Mutations in a nanobody against an Enterobacterales prophage protein

The target was a prophage protein from Enterobacterales, or possibly one domain of it: MSENNRMTNVPEFLGDLDAGVFMNKISAALNNVALGTDMNGGTGEVHLVFKFVQIDDGRLEVQHKLKMITPTKRGKKSEEDTTKTPMWVGKGGKMTLLPEDQGQLFGIDGSVDGKLKAVK

The starting nanobody, numbered sequentially along its chain, was: QVQLVESGGGSVQPGESLRLSCQASGRIYRVYATAWYRQAPGKQRELVARIAGSGYVTYGDSAWGRFTISRDNTRNTVYLQMTSLNVEDTAVYYCNGLFSLTSDRSDPSPYWGRGTQVTVSS

In silico complex, binder last:
Amino acid sequence: MSENNRMTNVPEFLGDLDAGVFMNKISAALNNVALGTDMNGGTGEVHLVFKFVQIDDGRLEVQHKLKMITPTKRGKKSEEDTTKTPMWVGKGGKMTLLPEDQGQLFGIDGSVDGKLKAVK
Amino acid sequence: QVQLVESGGGSVQPGESLRLSCQASGRIYRVYATAWYRQAPGKQRELVARIAGSGYVTYGDSAWGRFTISRDNTRNTVYLQMTSLNVEDTAVYYCNGLFSLTSDRSDPSPYWGRGTQVTVSS
């Protein structure tokens, strides 16, 4: 059996997008659309769209869109927002904010830049 | 400049507890995640525990059920409470922060502390 840590943990993935801001926006969107639908009737919707765009070998830009359709007294209100989070792709397609292969130890004091070297 | 400083390491006997602290200093615009990694001699660095900016917590297999990561936002400090320590927990423990420093450059970069030694022996 594959290890549990090789499959995407959805709460972890959502929490990593835009430093947790995307997950907070989803929470607010669900509340607002639910309330607006209850108050005004009709149909409300929340749409989540993830686009994966390769930006380098082993690295994707995850473009994450949130769209809300909220009933109003006169019809519907539509709002959408798209943000992006670069991620590394590991074995089996699991995405992380840092490369999983860190064969190099960064500076002893952890100072300055701290960026990982590119994977060849 | 951002610095991560670990503290709380030391020598303990099997079954005992330690609490590690990681304090971030300097200007940080966004915190994507803070994590504890460890590396024992001759082994690869492995994730111990991670707390995302959202508050979501992930534990590595070796830490599950025994270790707890927590965050004190008022002190810019992340803790690793380690209980039921055994000799296999002997390692250098590193604090890792995935931060962006300015609003103009919101892409995150990794930052590492120098590490703190934890030794578990009879």

All structures and outcomes described here were computed, and none was measured in the laboratory.

The first variant, Thr58Phe + Ser109Met, scored below the starting design. Thr58 in CDR2 had hydrogen-bonded to the target's Glu12, while Ser109 in CDR3 had no stable partner. Phenylalanine cannot make that bond, which may have mattered, but the variant could not be placed reliably on the target.

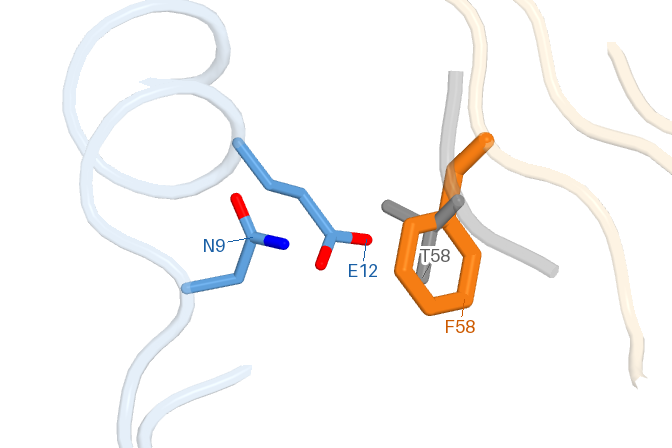
Thr58Phe is shown with target Asn9 and Glu12, the old side chain in gray, the new in orange and target residues in blue. The close-ups each come from a single predicted structure, whose polar contacts are dashed; a bond that most other predictions lack is treated as absent in the text.

Val31Leu + Tyr56Asp + Pro110Phe was predicted to be deleterious. Val31 in CDR1 had grazed target Ala19, and Pro110 in CDR3 had rested on target Leu98. Tyr56 in CDR2 had hydrogen-bonded to the target's Asn9 and covered its Pro11 and Glu12. An aspartate beside that glutamate could be repelled, but with three mutations and an uncertain binding mode, the cause stayed open.

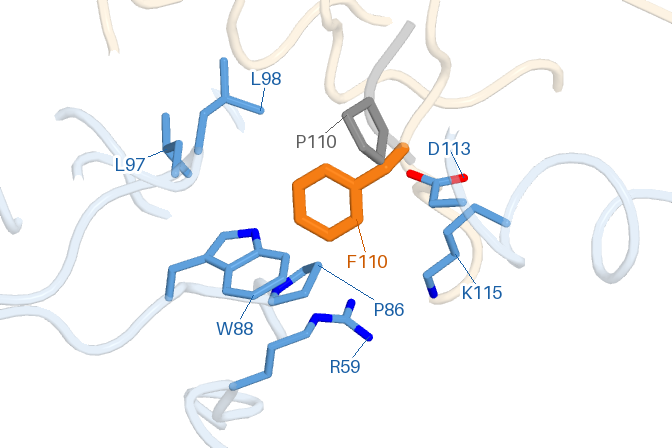
Pro110Phe is shown with target residues including Pro86, Leu97 and Leu98.

Tyr32Phe + Ser54Tyr scored far below the starting design. Tyr32 in CDR1 had lain against target Asp18 and Ala19, and Ser54 in CDR2 against target Gly15. One mutation removed a hydroxyl and the other added a bulky ring, but no dependable complex emerged to show which mattered.

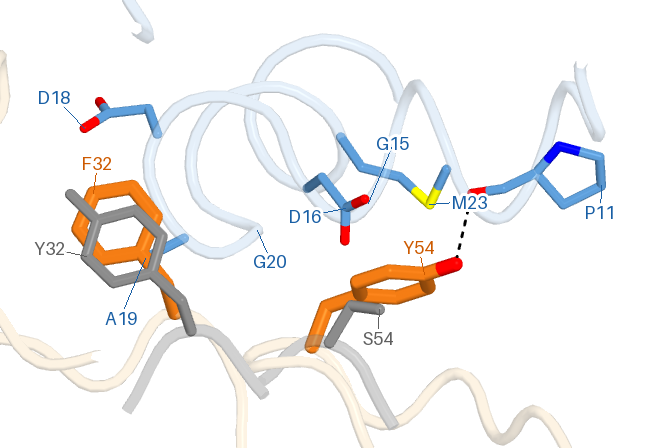
Tyr32Phe + Ser54Tyr is shown with target residues including Gly15, Asp18 and Ala19.

Ala52His, in CDR2, was predicted to be strongly beneficial and became the working design. The alanine had hardly reached target Asp16, whereas the histidine hydrogen-bonded to it and packed against both it and target Glu12. The nanobody shifted, bringing its Arg30 onto target Val21. Binder Arg50 gave up salt bridges to both acids, and Tyr56 left target Pro11. A polar ring able to reach the acidic patch was apparently worth more than those losses.

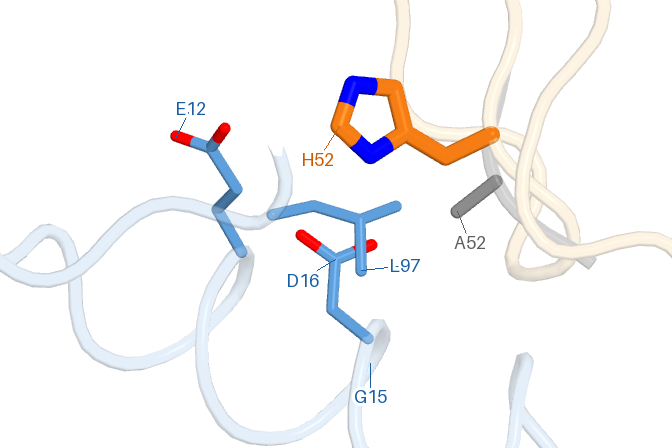
Ala52His is shown with target Glu12, Gly15, Asp16 and Leu97.

Ser106Arg + Pro108Ile + Ser109Tyr, all in CDR3, scored above the working design and was carried forward. Where Ser106 had only brushed target Lys84, the arginine formed a salt bridge with target Asp18. Ile108 lay on target Pro86 as the proline had, and position 109 still lacked a steady partner. In the adjusted complex, Tyr32 gained target Thr85 and Pro110 settled onto target Leu98. The new charge pair was a plausible contributor, though the mutations were not separated.

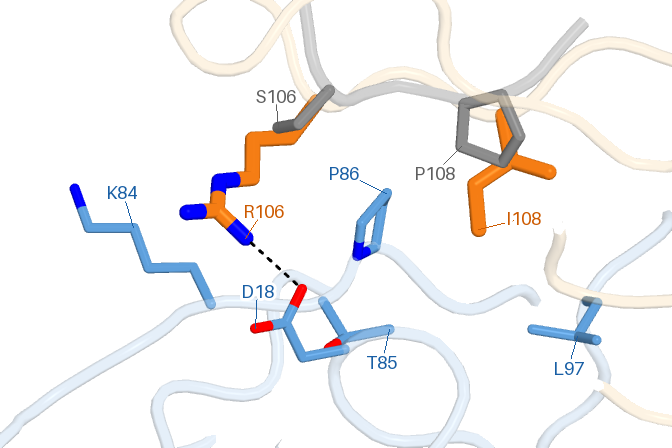
Ser106Arg + Pro108Ile is shown with target residues including Asp18, Lys84 and Pro86.

Arg30Met + Ser54Tyr + Asp107Asn was expected to be a much weaker binder. Arg30 in CDR1 had spanned target Asp18, Ala19 and Val21, pairing with the aspartate; methionine kept only Ala19. In CDR3, Asn107 lost the salt bridge from Asp107 to target Arg59, and in CDR2, Tyr54 met target Gly20 in place of Gly15. Binder Arg105 took up target Asp18 as Arg106 moved to target Glu61 and Arg59, evidently without compensating. The two lost charges and the bulk at 54 were all possible causes.

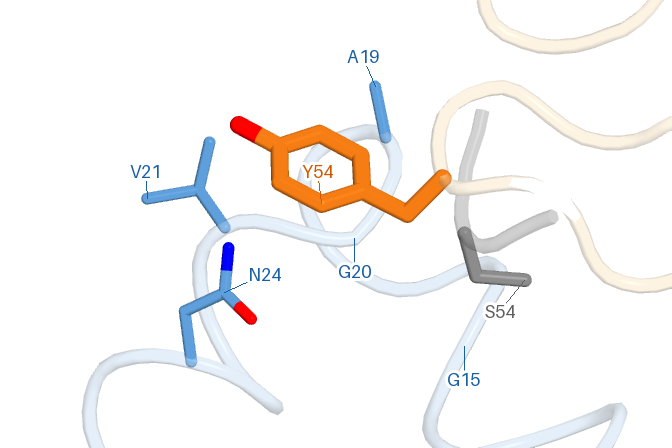
Ser54Tyr is shown with target residues including Gly15 and Gly20.

Arg106Glu alone was predicted to be damaging. It replaced the salt bridge to target Asp18 with a negative charge close to that same carboxylate. The nanobody moved, and Tyr32 lost target Thr85. Trading attraction for repulsion was the likely explanation.

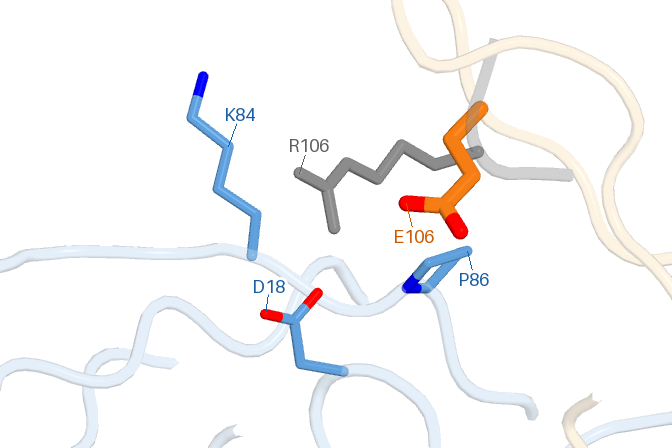
Arg106Glu is shown with target Asp18, Lys84 and Pro86.

Leu98Ile + Ile108Leu, both in CDR3, scored below the working design. Each isomer kept its partners, binder Ile98 on the target's Leu97 and Leu98, and binder Leu108 on its Pro86. The complex nevertheless rearranged: Arg106 exchanged its salt bridge with target Asp18 for a backbone hydrogen bond to target Arg59, and Tyr32 left target Thr85. Side-chain branching may have influenced how the loop sat.

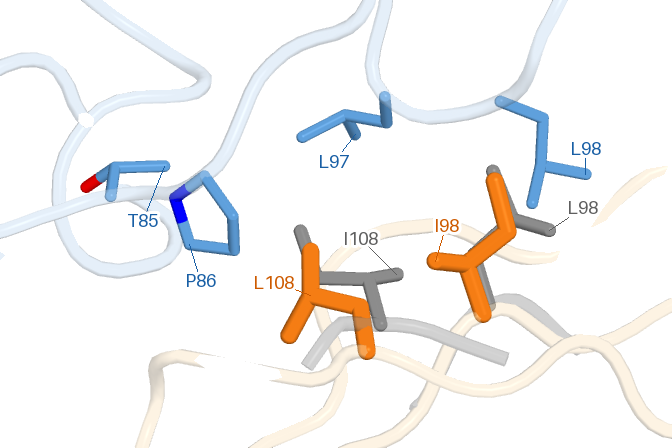
Leu98Ile + Ile108Leu is shown with target Thr85, Pro86, Leu97 and Leu98.

Arg106Ser + Ile108Tyr was predicted to be deleterious. Tyr108 packed against target Pro86 and Leu97 and hydrogen-bonded to their backbone. Ser106, however, lay against target Lys84 with no bridge to Asp18, while Asp107 parted from target Arg59, Tyr32 from target Thr85 and Pro110 from target Leu98. The tyrosine's new bonds seemingly did not cover these losses.

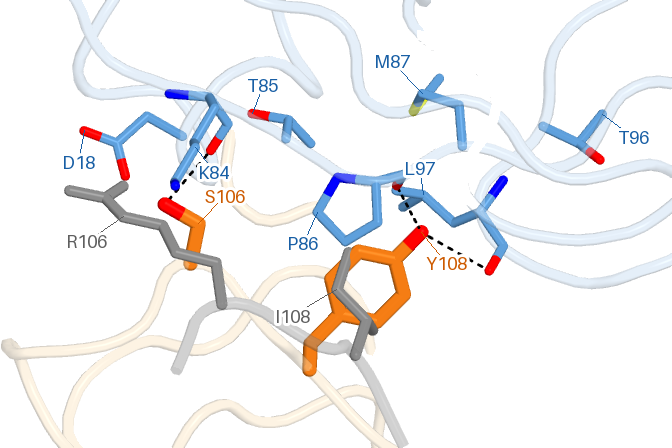
Arg106Ser + Ile108Tyr is shown with target residues including Asp18, Lys84, Pro86 and Leu97.

Arg105Gln + Pro110Phe was predicted to be advantageous and became the working design. Arg105 in CDR3 had no consistent partner, but the glutamine hydrogen-bonded to target Asp18. Pro110 had touched only target Leu98, whereas Phe110 nestled among target Gln104, Leu105 and Asp113 through Leu116. It also made a main-chain hydrogen bond with target Gly114.

The neighboring residues rearranged as well. Asp107 formed a salt bridge with target Lys115, and Ile108 paired its backbone with that of target Leu116, although Tyr56 lost target Asn9 and Arg106 lost target Asp18. Phenylalanine offers a broad ring and the backbone NH that proline lacks, which probably suited this stretch. Still, it arrived together with Gln105, and it had appeared earlier in a losing combination, so it could not take sole credit.

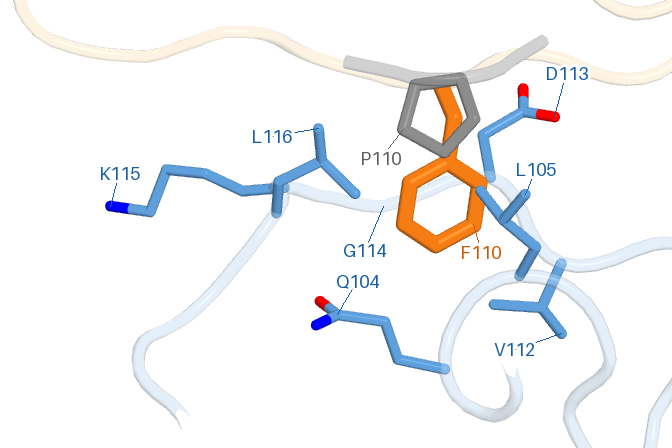
Pro110Phe is shown with target Gln104, Leu105 and Val112 through Leu116.

Leu98Trp + Phe110Leu was expected to give a weaker binder. Binder Trp98 reached the target's Leu97 as well as its Leu98, but Leu110 merely grazed target Leu105 and Leu116. The backbone bond to target Gly114 disappeared, as did the bridge from Asp107 to target Lys115. This suggested that hydrophobicity alone was insufficient at 110, though the tryptophan may also have displaced the loop.

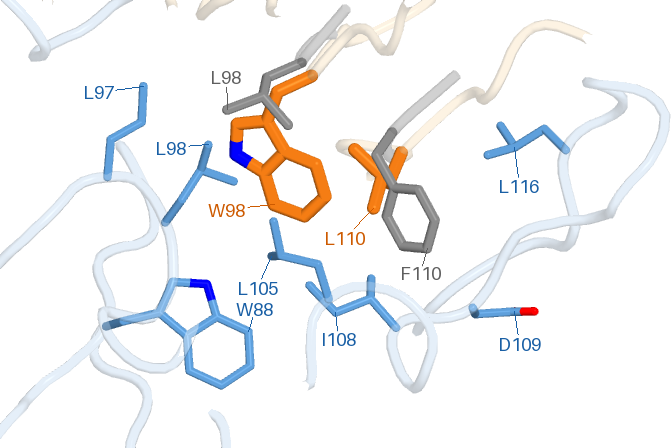
Leu98Trp + Phe110Leu is shown with target residues including Leu97, Leu98, Leu105 and Leu116.

Gly53Val + Tyr56Asn + Arg106Asn scored far below the working design. Val53 in CDR2 made fuller contact with target Ala19 than glycine had, but Asn56 lost the tyrosine's hydrogen bond to target Glu12. Asn106 gave up the salt bridge that the arginine was by then making with target Glu61, and Tyr32 came away from target Asp18 and Thr85. Both asparagines may have been too short, and the valine may have strained the loop.

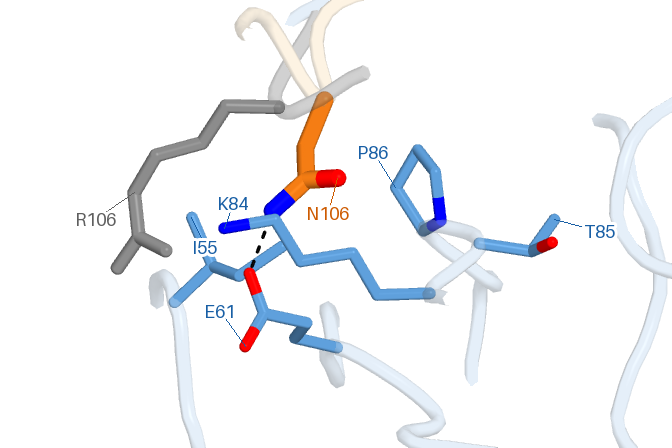
Arg106Asn is shown with target residues including Glu61 and Pro86.

Arg30Ser + Tyr111Asn was predicted to be damaging. Asn111 in CDR3 stayed against target Asp113 and added a hydrogen bond to it, and framework Tyr37 gained one to target Gln102. Ser30, however, only skimmed target Ala19, losing the arginine's salt bridge to target Asp18 and its packing with Val21, and Tyr32 also left that aspartate. Since the nanobody held its position, the local losses in CDR1 were the likelier cause.

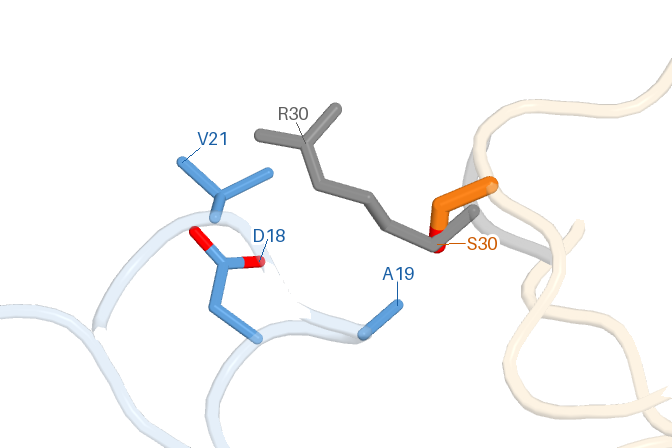
Arg30Ser is shown with target Asp18, Ala19 and Val21.

Arg106Gln + Phe110Lys scored below the working design. Gln106 rested on target Lys84 instead of pairing with Glu61. Lys110 abandoned the phenylalanine's site for packing and a backbone bond with target Val119, while Asp107 lost target Lys115 and Tyr37 lost target Phe106. A flexible cation was probably a poor match for a site lined partly by leucines and a lysine, though either mutation could have contributed.

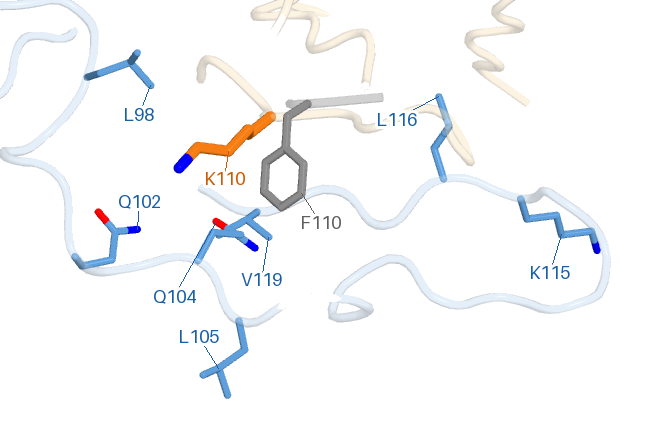
Phe110Lys is shown with target residues including Leu105, Lys115, Leu116 and Val119.

Arg30Pro + Gly53Asp + Phe110Trp was predicted to be severely deleterious. Proline removed the charge that had paired with target Asp18, aspartate added an acid where glycine had skirted target Ala19 and Gly20, and tryptophan enlarged the ring that had fitted against target Leu105 and Leu116. No trustworthy arrangement was obtained, so contacts could not apportion the damage.

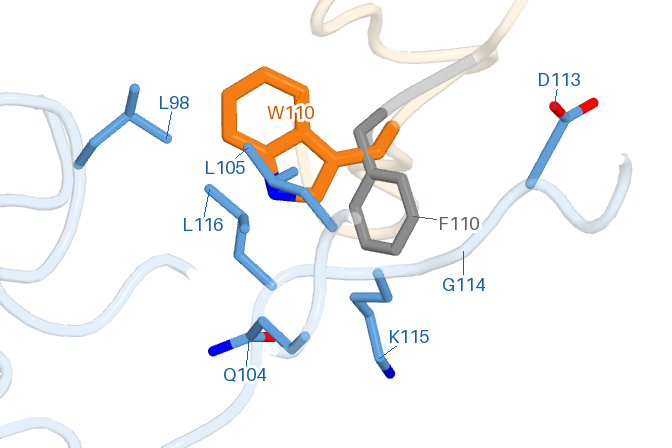
Phe110Trp is shown with target residues including Leu105, Gly114 and Leu116, with the variant superimposed on the earlier design's pose.

His52Ala + Gln105Arg, which restored two starting residues, scored far below the working design. Ala52 scarcely reached target Asp16 and Arg105 found no lasting partner, so the hydrogen bonds to target Asp16 and Asp18 both vanished. Arg30 also lost its packing against the latter. This agreed with the large benefit of Ala52His alone, although the share due to position 105 remained unknown.

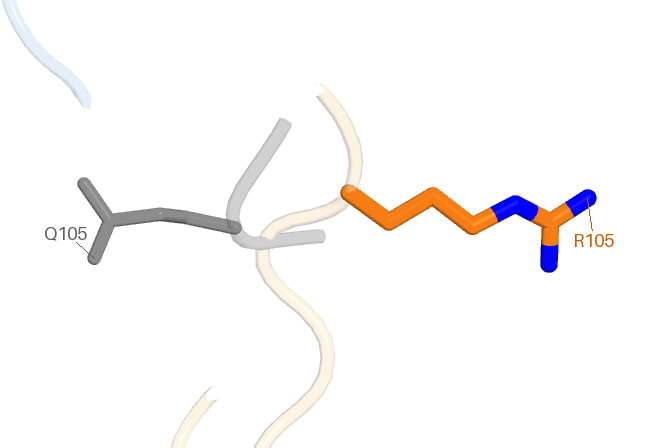
Gln105Arg is shown with the old binder superimposed on the new pose and no target residue near enough to draw.

The best design overall therefore carried Ala52His + Arg105Gln + Ser106Arg + Pro108Ile + Ser109Tyr + Pro110Phe. It scored far above the start, and its interface was predicted with confidence.

Its sequence was: QVQLVESGGGSVQPGESLRLSCQASGRIYRVYATAWYRQAPGKQRELVARIHGSGYVTYGDSAWGRFTISRDNTRNTVYLQMTSLNVEDTAVYYCNGLFSLTSDQRDIYFYWGRGTQVTVSS

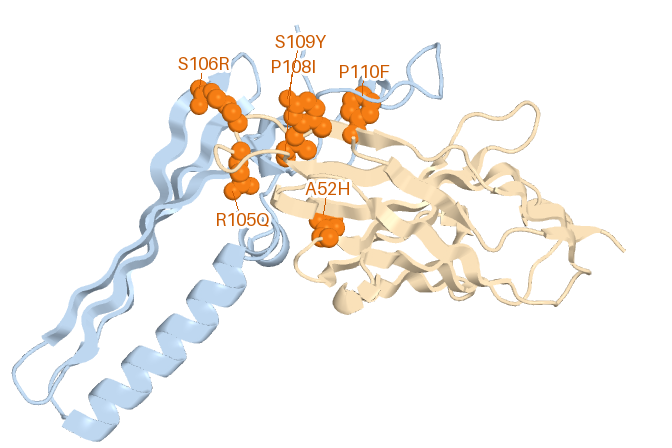
The whole final complex is shown with the target in pale blue, the binder in pale orange and the side chains that differ from the start as orange spheres.

Taken together, the predictions favored a binder that met the target's acidic Glu12, Asp16 and Asp18 with hydrogen-bond donors and a well-placed positive charge. Histidine at binder position 52 had the clearest support, having been introduced alone. Tyr56 and Gln105 supplied further donors, Arg30 the charge and Tyr32 aromatic packing. In CDR3, the favored pattern was arginine at 106 near a target carboxylate, aspartate at 107 opposite target Lys115, and leucine at 98 and isoleucine at 108 on nonpolar surface. Phenylalanine at 110 lay against target Leu105 and the segment from Asp113 to Leu116, with which the loop paired its backbone. Framework Tyr37, Arg45 and Trp112 gathered around target Phe106, though they were never varied.

The predictions disfavored an acid at binder position 106. They also went against variants that replaced Arg30, shortened Tyr56, enlarged Gly53 or Ser54, reshaped Leu98 or Ile108, or exchanged Phe110 for leucine, lysine or tryptophan, although these warnings all came from combined mutations. Extra contacts at one position often accompanied a poorer outcome when established ones were lost elsewhere.